# A helical minibinder against PdhR

The binder covers a mostly helical surface of PdhR, a transcriptional regulator from a Rhodospirillaceae bacterium. Two stretches of the target chain meet here, mixing hydrophobic and charged side chains with exposed backbone.

Target: MTETAESKQSAVDPFRQVERATISDTIVAQIRELVTNGTLKPGDRLPSERDLCKRFAVGRTSVREALKPLITMGLLEGRIGSGTYVAAETGQFRKPLEWGLLGDLSGQDDLVEARHMLETNAAYWAALRAEPDNLTAIETTVQGMAESLRQPEHFQEFDANFHFEIARATQNKILFRLINVIRGQIQTWIGERLTLSSDRTEALAEISLNQHREVLAAIISGDGDAARDAMDRHIQTATRDLRGIAK

Starting binder: MTELEREREEVIRAFRELLEEYEEKFGPDEIETRWMRAILEAFLRVEGSAVERGIRRLRTMIRTYRQ

In silico complex, binder last:
């Protein structure tokens, strides 16, 4: 070890300082602001790269370097032969926003724990706050699962919708958004595991369906603690099943 | 007996009648019949402030099933 005292202080910060702002970073910040403040709306087409060069008074390289991270972040969407668009809301999660809020989601154990914390309490608040339309929407997803026991991709879609509708029934927009982000990552993980398929899939779906019915019955009863407990049992069983598939 | 307790007993009675109709018509092991039984059992355990919420929801379900 040959480091000096100044080197030891520098070693506390493992990253070298970078340039504070580049032209492309300034363009990124400006476009992000226009999207977040609503000036550019979901589905809007951005001006062409040539037009953006004119408007920002910059070269094409700077525009391209700015658009790239915005597309990677999911704020913008490139469509081959058609241009660049503000990403549309589709009810699906936006990957870059998830990165900005949650950081690295590669650890499945952390994801399962976060799911558990958020979704058990979502069931609790749904039991207290659900409106009639919420209960109907949740029941519709359970019906879809019952009709899809031999169609795993359809079952998975209705399963995702079940949890989304419970989160909506909490009447808490922040909790709904957080659950949507977490569930998007869970659905990706489930999809990867289902490509490893086994003949046990229908039996697991039937067990899962019964647990979804228990959660909904508790929500309908209006008992928040019962709903939380039912959701807790469901998530614990689902986690075991996913880990069994992944072995 | 309070008004809430009366309403609770009324909705329980109505839901039991509906469940009995389903048990007779479709059988006790039919999926819909088991679902209705689970709802009734969950509501029977409800106490306190949740009772009023449960009453309203069971009334809505009874109307839906009677259609």
């Amino acid at each position: 070890m040959t480091e000096t005292a100044e080197s030891k202080q520098s070693a506390v910060d493992p990253f070298r300082q970078v340039e504070r702002a580049t032209i492309s970073d300034t363009i990124v910040a400006q476009i992000r602001e226009l999207v977040t403040n609503g000036t550019l709306k979901p589905g809007d087409r951005l001006p062409s790269e040539r037009d953006l060069c004119k408007r920002f008074a910059v070269g094409r390289t700077s525009v391209r370097e700015a658009l790239k991270p915005l597309i990677t972040m999911g704020l913008l969407e490139g469509r081959i032969g058609s241009g660049t668009y503000v990403a549309a809301e589709t009810g699906q999660f936006r990957k870059p926003l998830e990165w900005g809020l949650l950081g690295d989601l590669s650890g499945q154990d952390d994801l399962v724990e976060a799911r558990h914390m958020l979704e058990t309490n979502a069931a609790y608040w749904a039991a207290l706050r659900a409106e009639p339309d919420n209960l109907t929407a949740i029941e519709t997803t359970v019906q879809g699962m019952a009709e899809s026991l031999r169609q795993p991709e359809h079952f998975q879609e209705f399963d995702a919708n079940f949890h989304f509708e419970i989160a909506r029934a909490t009447q808490n927009k922040i909790l709904f958004r957080l659950i949507n982000v977490i569930r998007g990552q869970i659905q990706t993980w489930i999809g990867e595991r289902l490509t490893l398929s086994s003949d046990r899939t229908e039996a697991l779906a039937e067990i899962s369906l019964n647990q979804h019915r228990e959660v909904l019955a508790a929500i309908i009863s209006g008992d928040g603690d019962a709903a939380r407990d039912a959701m807790d049992r469901h998530i614990q069983t689902a986690t075991r099943d996913l880990r069994g598939i992944a072995k | 007996m309070t008004e809430l307790e009366r309403e609770r007993e009324e909705v329980i009675r109505a839901f039991r009648e509906l469940l009995e109709e389903y048990e007779e018509k479709f059988g006790p092991d039919e999926i819909e019949t088991r679902w209705m039984r689970a709802i009734l059992e969950a509501f029977l355990r409800v106490e306190g402030s949740a009772v009023e919420r449960g009453i309203r929801r069971l009334r809505t379900m009874i109307r839906t099933y009677r259609q």

The binder has 67 residues, and every residue named below with a higher number is the target's. From helix 2, Trp35 lies against Arg213, Leu216, Ala217 and Ile220, and Ile39 against the last two. Val46, in a loop, meets Ser221, while helix 3 contributes Arg53, Arg57 and Met61.

All structures and changes in binding are computed, and none has been measured. Each step makes one mutation in the parent, the best design so far.

## Step 1: p.Arg53Glu

With p.Arg53Glu, predicted affinity decreases. In the parent, Arg53 rests on Leu128 and hydrogen-bonds to the Gly222 backbone. The variant cannot be placed reliably, plausibly because glutamate has no hydrogen to donate to a backbone carbonyl.

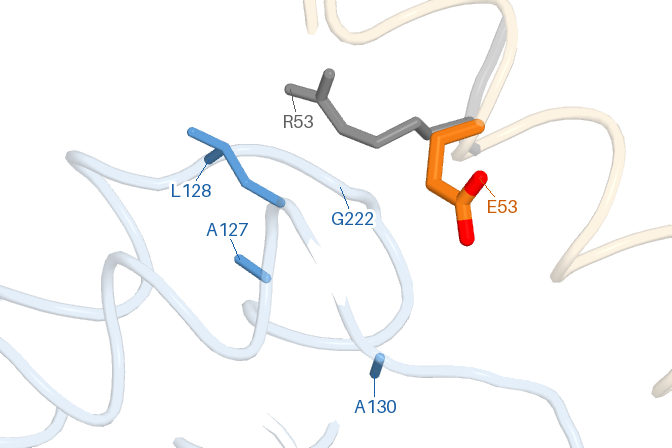
Binder mutation p.Arg53Glu is overlaid on the parent's pose, with the old side chain gray, the new one orange, and target Ala127, Leu128, Ala130 and Gly222 blue. Throughout, dashed lines are the polar contacts of just the one model drawn; only those that persist from model to model count as bonds in the text.

## Step 2: p.Thr64Tyr

Predicted affinity increases greatly with p.Thr64Tyr, which is carried forward. Thr64, on helix 3, has no lasting target contact, whereas tyrosine reaches Thr136 and Glu139. Nearby, Thr60 gains contact with Pro132 and Leu135, and Met61 with Leu135, although Ile39 leaves Ala217. The ring probably spans a gap that threonine cannot.

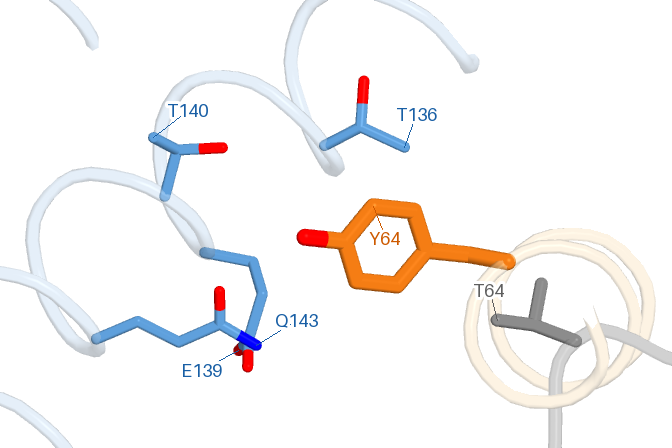
Mutation p.Thr64Tyr appears with target Thr136, Glu139, Thr140 and Gln143.

## Step 3: p.Ile31Val

The p.Ile31Val variant is far less likely to bind, by the model. Ile31, on helix 2, only grazes Glu206 and Arg213, yet removing one carbon leaves the binding mode uncertain. These faint contacts do not explain so large a loss.

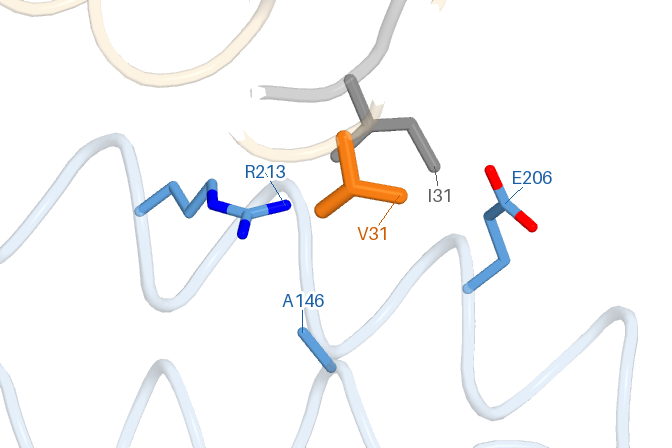
Mutation p.Ile31Val appears with target Ala146, Glu206 and Arg213.

## Step 4: p.Arg53Asp

With p.Arg53Asp, predicted affinity decreases sharply, and no dependable complex emerges. Short and acidic, aspartate seems unable to replace either arginine's packing against Leu128 or its hydrogen bond to Gly222.

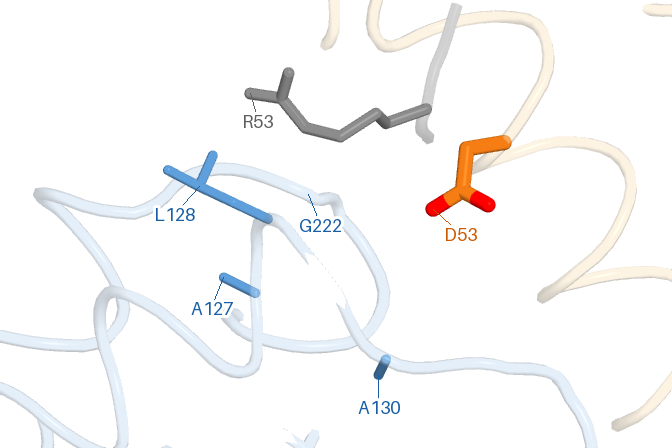
Mutation p.Arg53Asp appears with target Ala127, Leu128, Ala130 and Gly222.

## Step 5: p.Met61Ala

By the model, p.Met61Ala makes binding much less likely. The parent's methionine touches Leu135, Glu139 and Ile220, bridging both stretches of the site. The variant's position is unresolved, but a lone methyl group probably leaves this space underfilled.

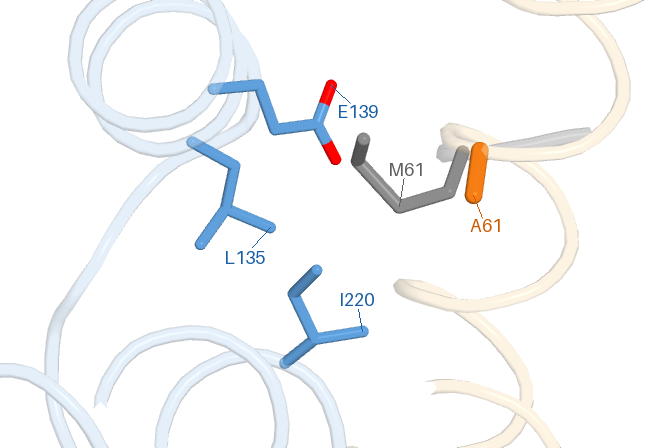
Mutation p.Met61Ala appears with target Leu135, Glu139 and Ile220.

## Step 6: p.Tyr65His

Predicted affinity decreases greatly with p.Tyr65His. Tyr65, on helix 3, lies against Glu139 and hydrogen-bonds to it. Histidine gives no reliable docking, perhaps because its shorter side chain cannot put a donor where the tyrosine hydroxyl sits.

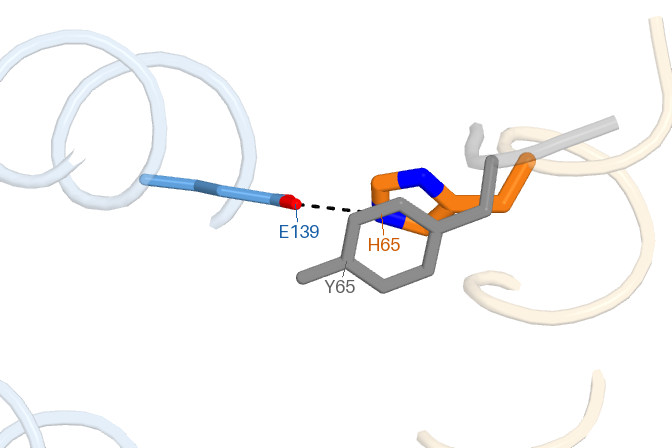
Mutation p.Tyr65His appears with target Glu139.

## Step 7: p.Thr60His

The p.Thr60His variant is more likely to bind, by the model, and becomes the parent. Histidine keeps threonine's contacts from helix 3 to Pro132 and Leu135, and adds hydrogen bonds to the Pro132 backbone and to Thr136. A ring that both packs and bonds appears to suit this partly polar patch.

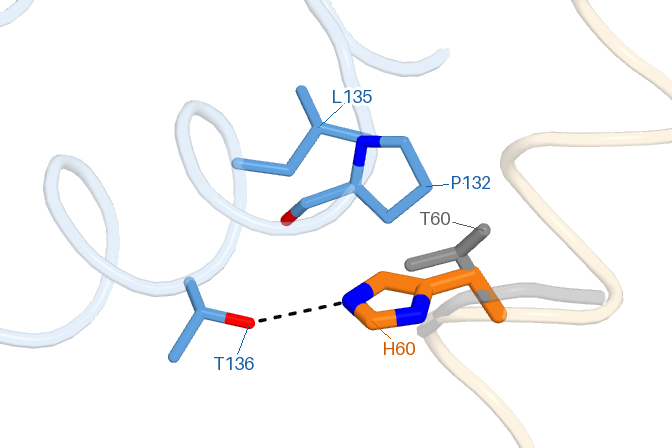
Mutation p.Thr60His appears with target Pro132, Leu135 and Thr136.

## Step 8: p.Glu7Leu

With p.Glu7Leu, predicted affinity decreases. Neither side chain at this helix 1 position makes a persistent contact with the target, so the interface offers no explanation.

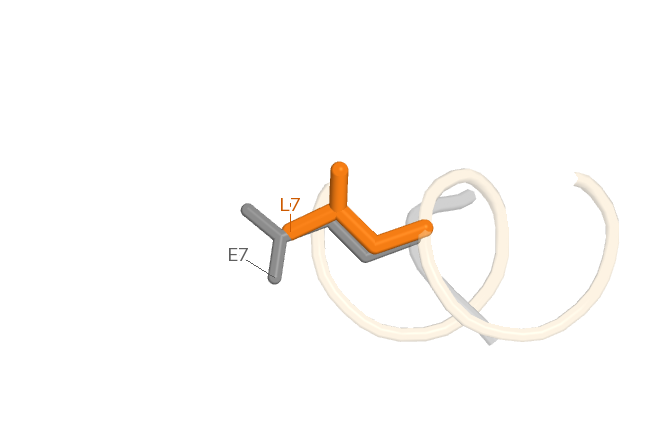
Mutation p.Glu7Leu has no target residue near enough to draw.

## Step 9: p.Arg53Tyr

By the model, p.Arg53Tyr leaves the design far less likely to bind, with no trustworthy placement. Tyrosine is large and can donate a hydrogen bond, but its rigid ring presumably cannot follow arginine's path along Leu128 to Gly222. The losses at this position therefore extend beyond acidic replacements.

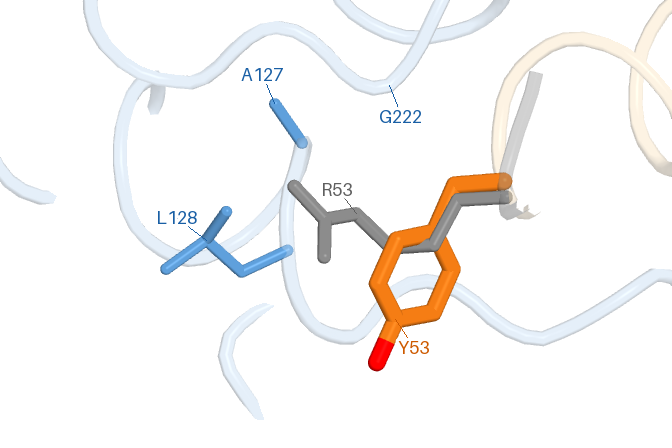
Mutation p.Arg53Tyr is overlaid on the parent's pose beside target Ala127, Leu128 and Gly222.

## Step 10: p.Ala50Tyr

Predicted affinity decreases with p.Ala50Tyr. Ala50, on helix 3, just brushes Ser221, Gly222 and Asp223. Tyrosine lies against Leu128, Gly222 and Asp223 and hydrogen-bonds to Asp225, while Arg53 adds a bond to the Leu128 backbone and packing against Gly222. These gains do not explain the loss, though shielding acidic groups from water may carry a cost.

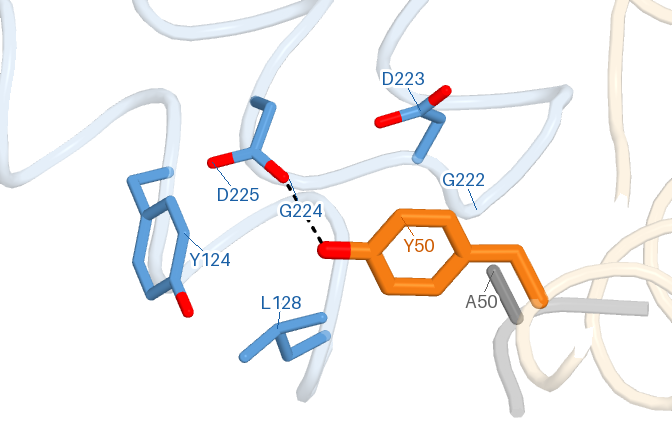
Mutation p.Ala50Tyr appears with target Tyr124, Leu128, Gly222, Asp223, Gly224 and Asp225.

## Step 11: p.Arg57Trp

The p.Arg57Trp variant is much less likely to bind, by the model. Arg57 hydrogen-bonds to the backbones of Ala127, Ala130 and Ile219 while resting on Leu135 and Ile220. Tryptophan keeps that packing and reaches Thr136 and Glu139, but makes none of those bonds.

The binder also shifts. Glu32 forms a salt bridge with Arg213, Ala42 replaces Ile39 against Ile220, and Arg53 trades Leu128 and Gly222 for a bond to the Ala127 backbone. This suggests that Arg57's backbone bonds hold the binder in register.

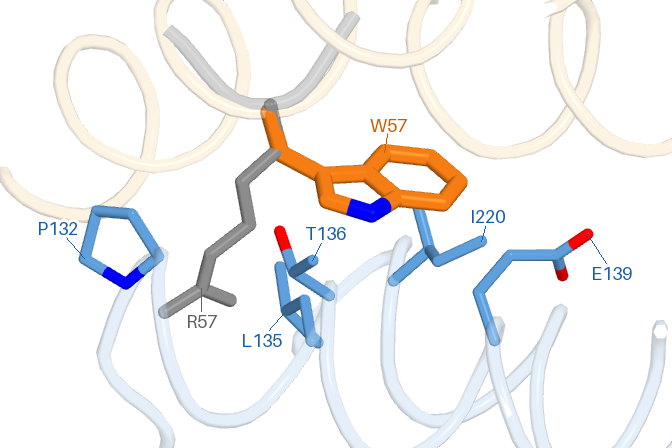
For p.Arg57Trp, the parent is overlaid on the new pose beside target Pro132, Leu135, Thr136, Glu139 and Ile220.

## Step 12: p.Ile31Ser

With p.Ile31Ser, predicted affinity increases, and the mutation is kept. Isoleucine only skims Arg213, whereas serine hydrogen-bonds to it. Valine is also smaller than isoleucine yet fares badly, so the gain probably comes from the hydroxyl rather than from size alone.

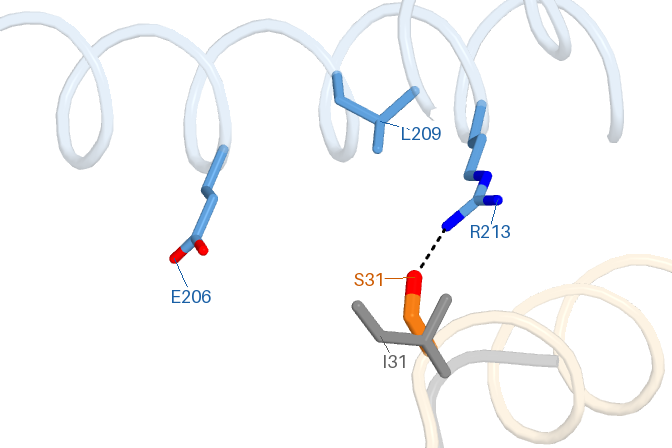
Mutation p.Ile31Ser appears with target Glu206, Leu209 and Arg213.

## Step 13: p.Phe43Gln

Predicted affinity decreases steeply with p.Phe43Gln, and the bound arrangement becomes uncertain. Phe43, on helix 2, makes only glancing contact with Ser221, too little to explain the result. Its ring may instead support the binder's own fold.

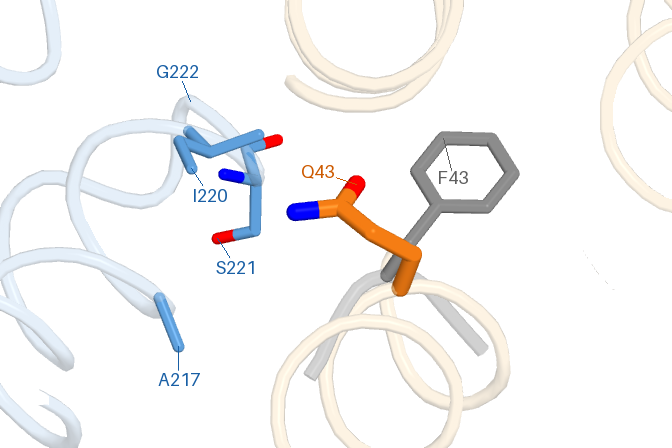
Mutation p.Phe43Gln is overlaid on the parent's pose beside target Ala217, Ile220, Ser221 and Gly222.

## Step 14: p.Ala42Ile

By the model, p.Ala42Ile makes binding far less likely. Both side chains sit against Ala217 from helix 2, and the variant adds contacts from Ala50 to Asp223 and from Arg53 to Gly222. The contacts leave the loss unexplained, although a branched side chain may crowd closely spaced helices.

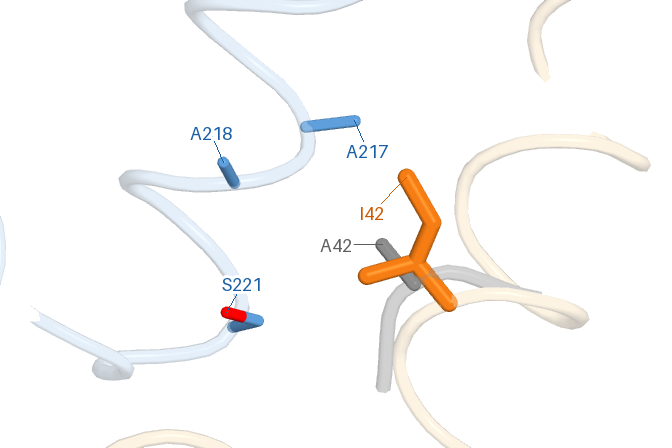
Mutation p.Ala42Ile appears with target Ala217, Ala218 and Ser221.

## Step 15: p.Trp35Leu

Predicted affinity increases with p.Trp35Leu, which is carried forward. In the parent, tryptophan hydrogen-bonds to Glu139 and covers Arg213, Leu216 and Ala217. Leucine simply packs against Glu139, Arg213 and Leu216.

Elsewhere, like charges approach each other: Glu32 nears Glu139, and Arg34 settles against Arg213. Met61 loses Leu135 and Glu139, and Tyr65 stops packing against Glu139. These changes do not readily explain a gain, though leucine may fit between the helices with less strain.

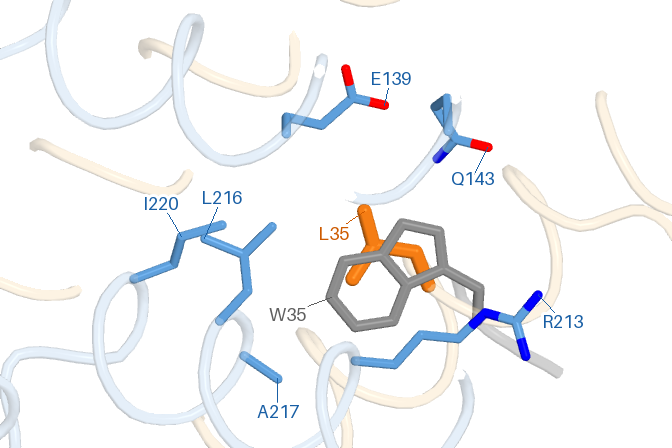
Mutation p.Trp35Leu appears with target Glu139, Gln143, Arg213, Leu216, Ala217 and Ile220.

## Step 16: p.Met61Val

With p.Met61Val, predicted affinity is essentially unchanged, and the parent stays. Methionine now rests only on Ile220, as does valine. The variant loses His60's bond to Pro132 and Tyr64's contact with Thr136, but separates Glu32 from Glu139, which may compensate. Valine seems to supply bulk that alanine lacks, although the two are tried in different parents.

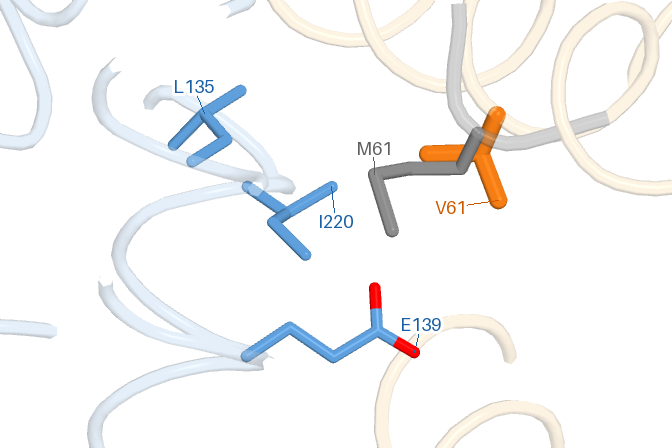
Mutation p.Met61Val appears with target Leu135, Glu139 and Ile220.

## The resulting design

The best design combines p.Ile31Ser, p.Trp35Leu, p.Thr60His and p.Thr64Tyr. By the model, it is far more likely to bind than the starting binder, and its interface is predicted with confidence.

Final binder: MTELEREREEVIRAFRELLEEYEEKFGPDESETRLMRAILEAFLRVEGSAVERGIRRLRHMIRYYRQ

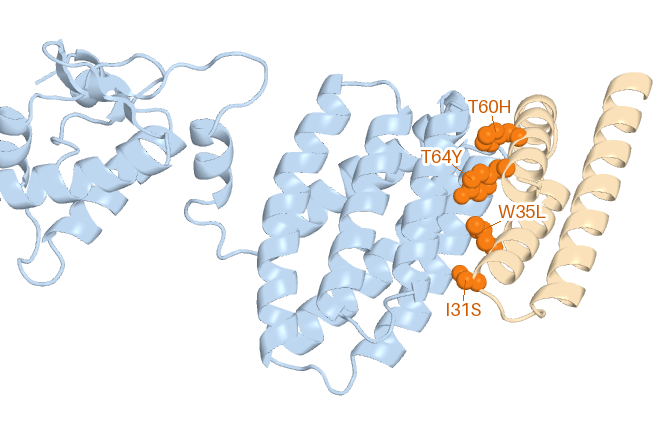
The whole complex shows the target in pale blue and the binder in pale orange, with side chains that differ from the start as orange spheres.

## What this target wants

On binder helix 3, the predictions favor arginine at 53 and 57, where long side chains lie on hydrophobic residues and bond to the target's backbone. They also favor polar rings: His60 at Pro132 and Thr136, and Tyr64 and Tyr65, both hydrogen-bonded to Glu139. Position 61 appears to need a hydrophobic side chain larger than alanine against Ile220.

On helix 2, they favor a small hydroxyl at 31 for Arg213, leucine over tryptophan at 35, and alanine at 42 opposite Ala217. Ile39 and the loop's Val46 complete the modelled packing, though neither is varied.

The predictions disfavor acids or tyrosine at 53, tryptophan at 57, histidine at 65, valine at 31, and added bulk at 42 or 50, even when it brings more contacts. They also argue for keeping Phe43 and Glu7, which have little or no contact with the target.